Interviewer: The target is a SWIM-type domain-containing protein from Wolbachia: MRLYYKDITGLIKEPYRSRGRDYFDKRKVQIISVNESQAKSKVVGSNVYRVTLKHDGPLLSGTCSCPAFVYYGPCKHMAATGFALVALDRKEYRSSARPDEQTLFERFY

The starting antibody Fv, with VH and VL each numbered sequentially, is: VH: EVQLVQSGAEVKKPGSSVKVSCKASGGSGGISFYSWVRQAPGQGLEWMGGIVPSFGITNYAQKFQGRVTITADESTSTAYMELSSLRSEDTAVYYCARLNGSNGKITQSWGQGTLVTVSS VL: NFMLTQPHSVSESPGKTVTISCTRSSGEDIYHQVYWYQQRPGSAPTTVIYRGTNRPSGVPDRFSGSIDSSSNSASLTISGLKTEDEADYYCQSLDDSIETGVFGGGTKLTVL

A model of the two together, with the target as the first chain:
């Protein structure tokens, strides 16, 4: 799954996008799985929340286990996961040898 | 439309516990959030906590942290709220509310309320 | 971390328009985060506005919600007041920092 910043801005509105950037900068995101169409993460807030992001053609969508997602739709945890995925992609692009999968999925972003 | 039916009124002594149930009937898709809200006589609404049943994620208001436990049983579509160490100030009507988001549309239902009276 | 402030009471005549405010007490903007509930005497609350401006199915279009970020407030407006609108009205939002709900103090609407 490859994400660009424009996919994040298209899905998550302010203030949740900026709050999600703060979560990412504070390394609160653990990527659990990534394939070509879907990614799953844990995001550490008041609880540990589970995020799923999906590509359905050109559109990014997803869900979160937090109450904010149910109340307001796309949340800061989804934005944080998006930023973590952009960061993960950049590391894979820079190297012809991939890190072992367990190391990637144990790291917090 | 989802209907929420709560358990009946209870009279409790100080220091005891109460467990109120909230059974949902009707279909649902997407992710649901059950919240518990109380209202003391002549007072406003006070948020106690909530649960996302599909993930077991709970959030509690700080005032009730340590005294409230919220659970859910997805097989019976029932949420529960248990409040321990009851005091007379806990005399209130206890409401459950269910928020469900699907395809950008929100539905929210409220239970009928459960009167809990705490008296000596 | 924050409070939602509502007027204690408002009153207006049938057929007129009333606006009930809900003001957030601290620095972050209120945005589309507000739900509004109606509670008639002796009854459970019902939802009349969700996400700041949206009406659930079955809620009359004379109920409307708005957000004013310059005053950090949400408003519930009821036009064409009917005696059946006499109720208590609560705003609610989620405190995103601690992920818990916050209610306003409630407003008693009297239709005279």
């Amino acid at each position: 799954m490859r994400l660009y910043y424009k996919d994040i801005t298209g899905l998550i509105k302010e203030p949740y996008r900026s709050r999600g950037r703060d979560y990412f900068d504070k390394r609160k995101v653990q990527i659990i799985s990534v394939n070509e169409s879907q990614a799953k993460s844990k995001v550490v807030g008041s609880n540990v929340y589970r995020v799923t992001l999906k590509h359905d053609g050109p559109l990014l969508s997803g869900t979160c286990s937090c109450p904010a997602f149910v109340y307001y739709g796309p949340c800061k945890h989804m934005a944080a996961t998006g930023f973590a995925l952009v960061a993960l992609d950049r590391k894979e692009y820079r190297s012809s040898a991939r890190p072992d999968e367990q190391t990637l999925f144990e790291r917090f972003y | 439309e989802v209907q929420l039916v709560q358990s009946g009124a209870e009279v409790k002594k100080p220091g005891s516990s109460v467990k109120v149930s909230c059974k949902a009937s009707g279909g649902s898709g997407g992710i649901s959030f059950y919240s518990w809200v109380r209202q003391a006589p002549g007072q406003g609404l006070e948020w106690m906590g909530g649960i996302v049943p599909s993930f077991g994620i709970t959030n509690y208001a700080q005032k009730f942290q340590g005294r409230v436990t919220i659970t859910a049983d997805e097989s019976t579509s029932t949420a529960y709220m248990e409040l321990s160490s009851l005091r007379s100030e806990d005399t209130a009507v206890y409401y459950c509310a269910r928020l469900n988001g699907s395809n950008g549309k929100i539905t929210q239902s409220w239970g009928q309320g459960t009167l809990v009276t705490v008296s000596s | 971390n924050f409070m939602l402030t509502q007027p204690h009471s408002v009153s207006e005549s049938p057929g007129k328009t009333v606006t009930i405010s809900c003001t957030r007490s601290s620095g972050e903007d209120i945005y589309h985060q507000v739900y509004w509930y109606q509670q008639r005497p002796g009854s459970a609350p019902t939802t009349v506005i969700y996400r700041g401006t949206n009406r659930p199915s079955g809620v009359p279009d004379r109920f409307s919600g708005s957000i004013d970020s310059s005053s950090n407030s949400a408003s519930l407006t009821i036009s064409g007041l009917k005696t059946e609108d006499e109720a208590d009205y609560y705003c609610q939002s989620l405190d995103d920092s601690i992920e818990t709900g916050v209610f306003g103090g409630g407003t008693k609407l009297t239709v005279l």

Every structure and outcome here is a computer prediction, with no laboratory measurement behind it.

What does VH G101N do in the first round?

Designer: It is predicted to strengthen binding. The glycine in CDR-H3 only grazes target V70, whereas asparagine rests against it and hydrogen-bonds to the backbone of target F69. A short polar side chain probably suits that accessible backbone. VL E99 also gains hydrogen bonds to target S46. This becomes the working design.

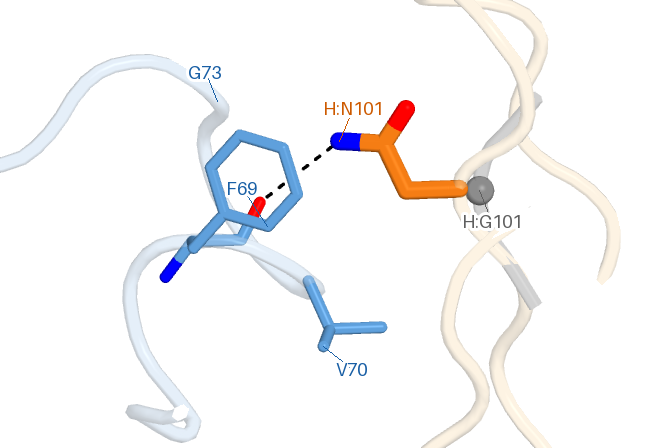
VH G101N beside target F69, V70 and G73, with the old side chain gray, the new one orange and target residues blue. In every panel, a dashed line is a polar contact in that particular model; the description keeps to bonds found in a majority of the models.

Interviewer: What about VL Q33M, in CDR-L1?

Designer: Predicted binding is about the same, so glutamine stays. Both residues lie against target Y16 and Y72. Methionine gives up the hydrogen bond to Y16 while its backbone makes one to Y72, possibly an even trade.

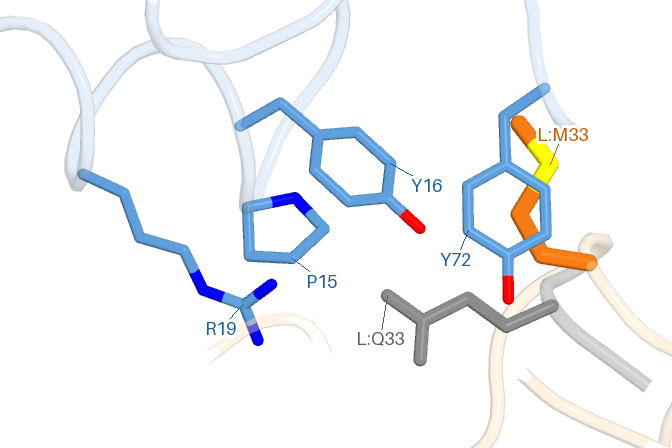
VL Q33M with target P15, Y16, R19 and Y72.

Interviewer: And two tryptophans, VH F33W + VL Q33W?

Designer: The pair is predicted to weaken binding and is dropped. In CDR-H1, VH W33 still covers target P67, V70 and Y71. VL W33 keeps target Y72 but loses Y16, and VL D96 no longer packs against target R19. The larger rings may crowd the interface, though neither can be blamed alone.

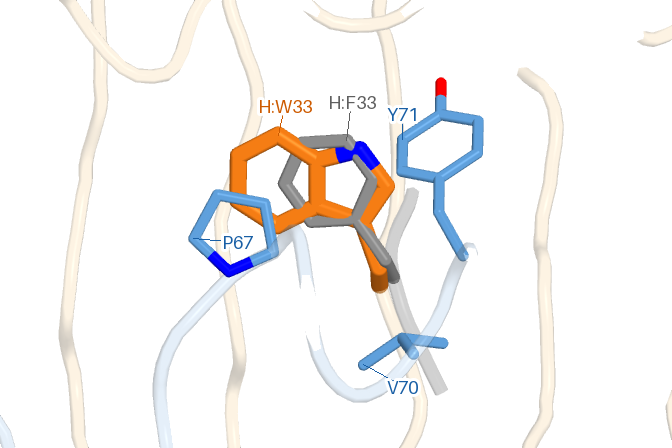
VH F33W with target P67, V70 and Y71.

Interviewer: How does VH T58Q fare?

Designer: It leaves predicted binding essentially unchanged, and threonine remains. Either residue at this CDR-H2 position hydrogen-bonds to target N47 through its own backbone, which probably makes the side chain less important.

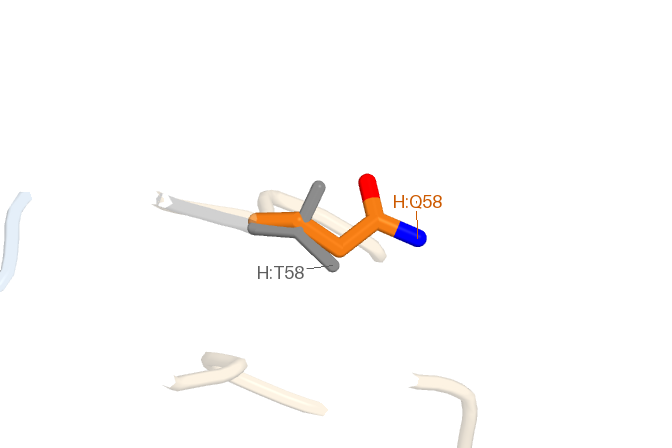
VH T58Q, with no target residue near enough to draw.

Interviewer: What happens with VH F33Y?

Designer: This replacement is predicted to strengthen binding and joins the working design. Tyrosine meets target P67, V70 and Y71 just as phenylalanine does. Nearby, VH V52 gains contact with target P67, while VH N59 loses its contacts with target Y49 and P67, and VL R51 loses a hydrogen bond to target Y71. These mixed shifts don't explain the gain.

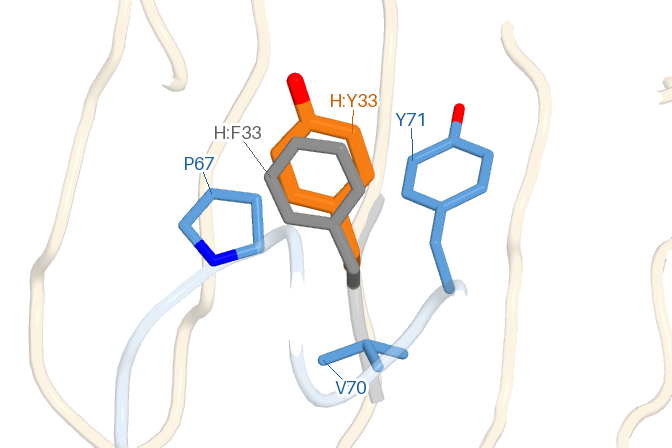
VH F33Y beside target P67, V70 and Y71.

Interviewer: And VL H32D, in CDR-L1?

Designer: Aspartate is predicted to strengthen binding, so it is carried forward. Histidine hardly reaches target Y72, but aspartate forms a salt bridge with target K13. The likely benefit is that a nearly idle position now complements a positive charge.

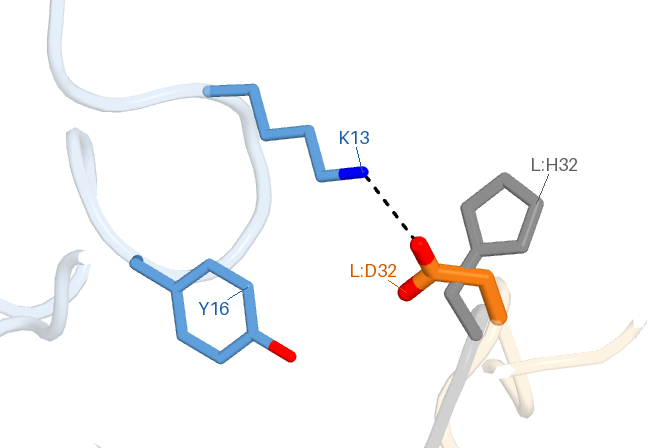
VL H32D with target K13 and Y16.

Interviewer: What comes of VH S32N + VL Y31H?

Designer: Together they are predicted to weaken binding, and neither is kept. VH position 32 only brushes target V70 either way. VL Y31 lies against target E14 and P15, while histidine reaches just P15. The smaller ring may cover too little, but this round doesn't separate the replacements.

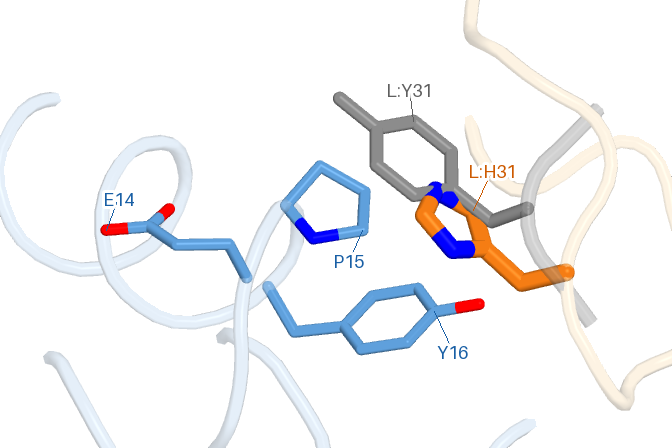
VL Y31H with target E14, P15 and Y16.

Interviewer: How about VH F55L, in CDR-H2?

Designer: It is predicted to weaken binding sharply, so phenylalanine stays. Its ring sits against target R50 and S65, and a flat aromatic face may suit arginine's charged group in a way leucine cannot. That is an inference, because the variant cannot be placed reliably on the target and its contacts are unknown.

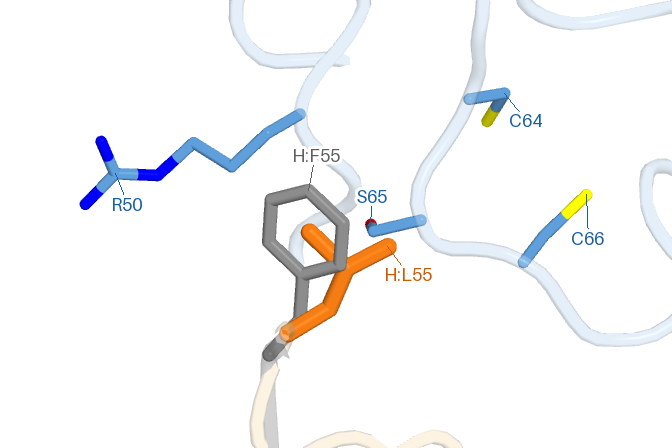
VH F55L overlaid on the working design's pose, with target R50, C64, S65 and C66.

Interviewer: What is the effect of VH L99F + VL Q33R?

Designer: The combination is predicted to strengthen binding, and both enter the working design. In CDR-H3, leucine touches target V70 and Y71, and phenylalanine only Y71. Arginine keeps glutamine's packing with target Y16 and Y72 and its backbone hydrogen bond to Y72, but lacks the hydrogen bond to Y16. Elsewhere, VH I106 gains contact with target Y72, while VL Q92 loses its hydrogen bond to target Y71. A better fit around these tyrosines may outweigh the losses, though neither replacement can take the credit alone.

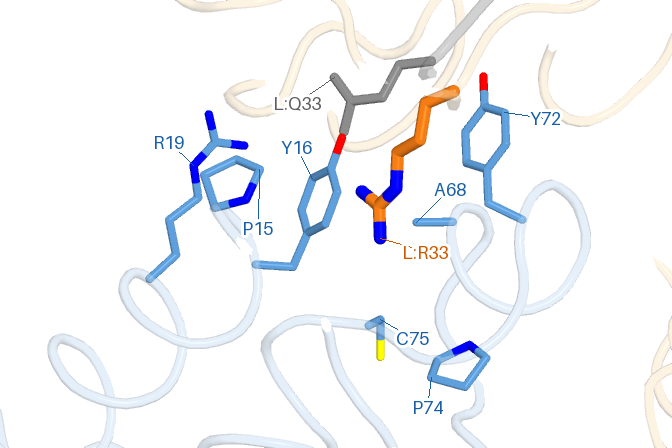
VL Q33R among target residues including Y16, R19 and Y72.

Interviewer: And VH Y33I?

Designer: Isoleucine is predicted to weaken binding, so tyrosine is retained. Contacts with target P67, V70 and Y71 persist, and VH S35 even gains a hydrogen bond to Y71. A branched side chain may cover this patch less fully than a ring.

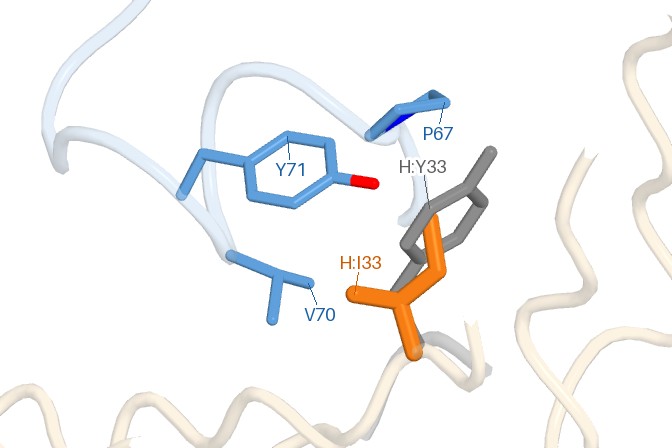
VH Y33I with target P67, V70 and Y71.

Interviewer: What about the same exchange at VL Y35I?

Designer: Predicted binding holds about level, and the working design stays as it is. Isoleucine still touches target Y71 and Y72 but cannot make tyrosine's hydrogen bond to the Y71 backbone. That bond seems dispensable when the packing survives.

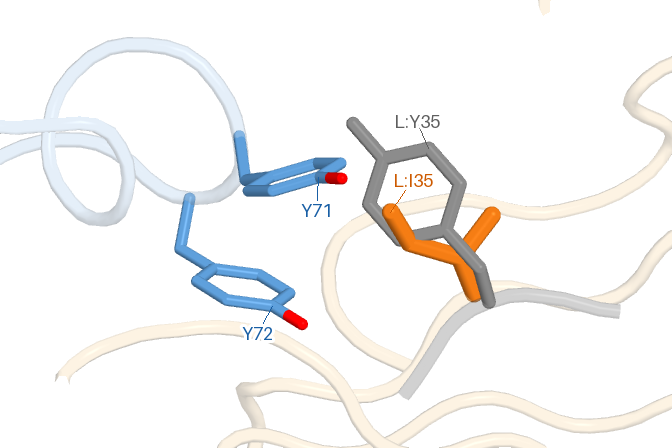
VL Y35I beside target Y71 and Y72.

Interviewer: How does VH F99Y + VL D96Q turn out?

Designer: There is no clear change in predicted binding, and neither is adopted. Both rings at VH position 99 meet target Y71. In CDR-L3, glutamine exchanges aspartate's salt bridges with target R19 and K76 for a hydrogen bond to R19 and a backbone one to K76. Those bonds may compensate, or the two replacements may offset each other.

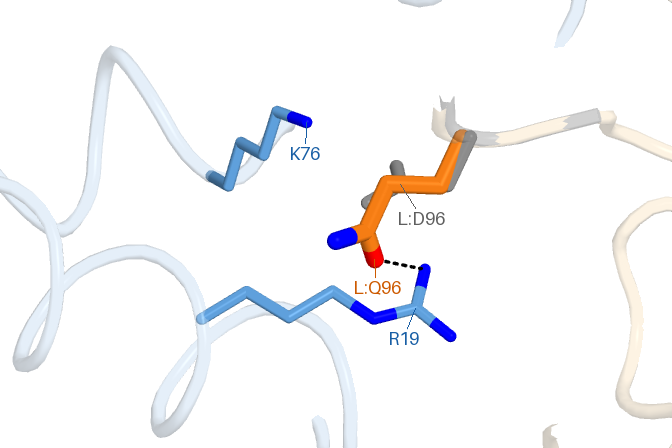
VL D96Q with target R19 and K76.

Interviewer: And VH I31M + VH Y33F, both in CDR-H1?

Designer: This pair is predicted to weaken binding and is set aside. Methionine keeps target F69 and V70 but touches S65 instead of T63. Phenylalanine keeps tyrosine's partners, and VH N59 regains target Y49 and P67. Undoing the earlier VH F33Y plausibly contributes to the decline, but methionine's share is unknown.

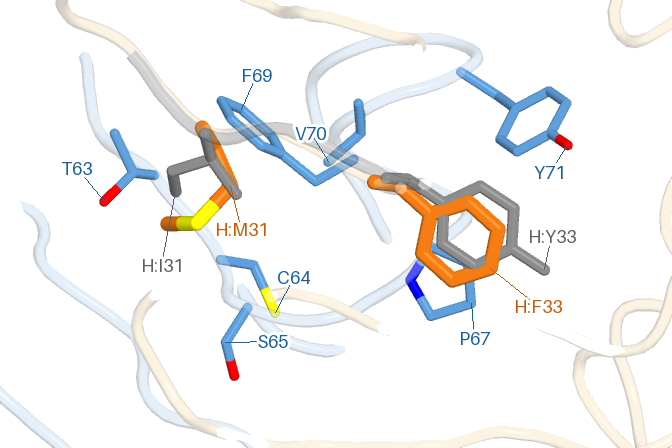
VH I31M + VH Y33F with target residues including T63, S65, P67, F69, V70 and Y71.

Interviewer: What does VL E99N do?

Designer: Binding is predicted to stay much the same, so glutamate remains in CDR-L3. It hydrogen-bonds to target Y49 and H77 and forms a salt bridge with K76. Asparagine instead settles against target C66, P67 and A68, hydrogen-bonding to the A68 backbone. One set of contacts apparently substitutes for the other.

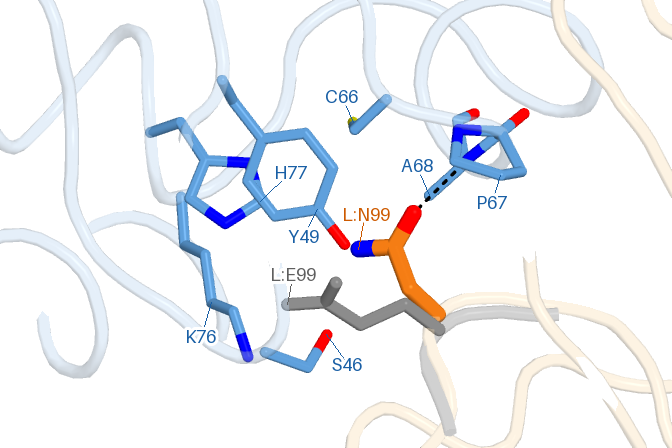
VL E99N among target residues including Y49, C66, P67, A68, K76 and H77.

Interviewer: How about VH Y33V?

Designer: Valine is predicted to weaken binding and is not kept. It still reaches target P67, V70 and Y71, and VL D96 gains contact with target Y16. As with isoleucine, touching the same residues seems insufficient without tyrosine's shape and hydroxyl.

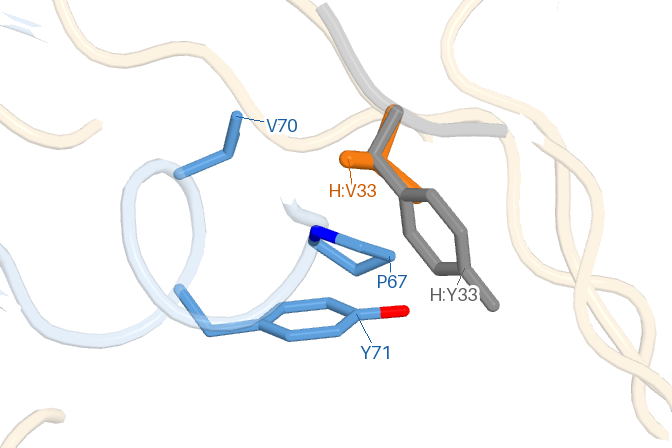
VH Y33V beside target P67, V70 and Y71.

Interviewer: And VL S97H, in CDR-L3?

Designer: It makes no appreciable difference to predicted binding, so serine stays. Serine's backbone hydrogen-bonds to target S46, while histidine has no lasting contact with the target, suggesting that this bond contributes little.

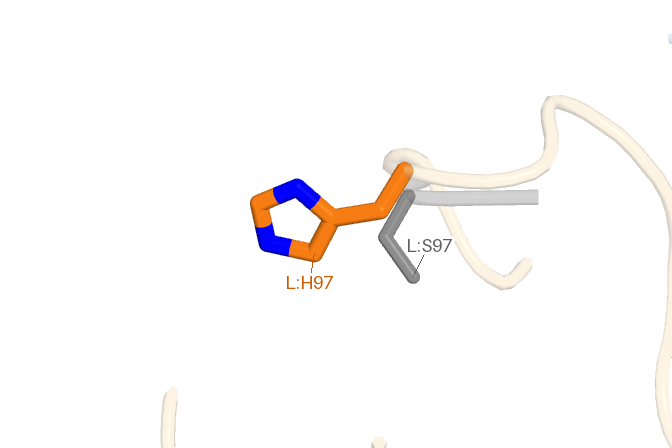
VL S97H, with no target residue close enough to show.

Interviewer: Which design ranks highest overall?

Designer: The one carrying VH F33Y + VH L99F + VH G101N + VL H32D + VL Q33R. It is predicted to bind far more strongly than the start, and its interface is modelled with confidence. Its sequence is: VH: EVQLVQSGAEVKKPGSSVKVSCKASGGSGGISYYSWVRQAPGQGLEWMGGIVPSFGITNYAQKFQGRVTITADESTSTAYMELSSLRSEDTAVYYCARFNNSNGKITQSWGQGTLVTVSS VL: NFMLTQPHSVSESPGKTVTISCTRSSGEDIYDRVYWYQQRPGSAPTTVIYRGTNRPSGVPDRFSGSIDSSSNSASLTISGLKTEDEADYYCQSLDDSIETGVFGGGTKLTVL

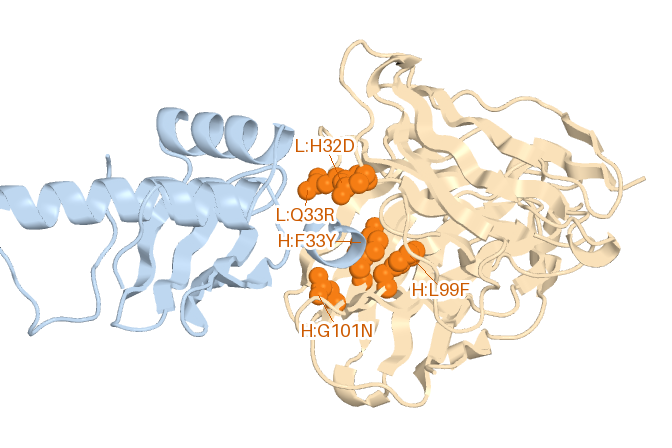
The final complex, with the target pale blue, the binder pale orange and the side chains that differ from the start as orange spheres.

Interviewer: What does this target want from a binder?

Designer: The predictions favor close packing around the target helix from P67 to Y72. VH I31 and VL L94 supply aliphatic surfaces, VH N101 offers a polar partner for the backbone, and tyrosine leads the residues tried at VH position 33. VH F99 and VL R33 are favored as a pair against the target's tyrosines. Beyond that helix, the predictions favor the aromatic VH F55 against target R50 and the acidic VL D32 beside target K13.

VL E28, D96 and E99 add salt bridges to target R19 or K76, although variants with a neutral amide at 96 or 99 rank about level. VH T58, VL Y35 and VL S97 also tolerate the replacements tried. The predictions argue against leucine at VH position 55 above all, and against isoleucine or valine at VH position 33. They also disfavor tryptophan at position 33 of both chains together, and the pairs VH S32N + VL Y31H and VH I31M + VH Y33F.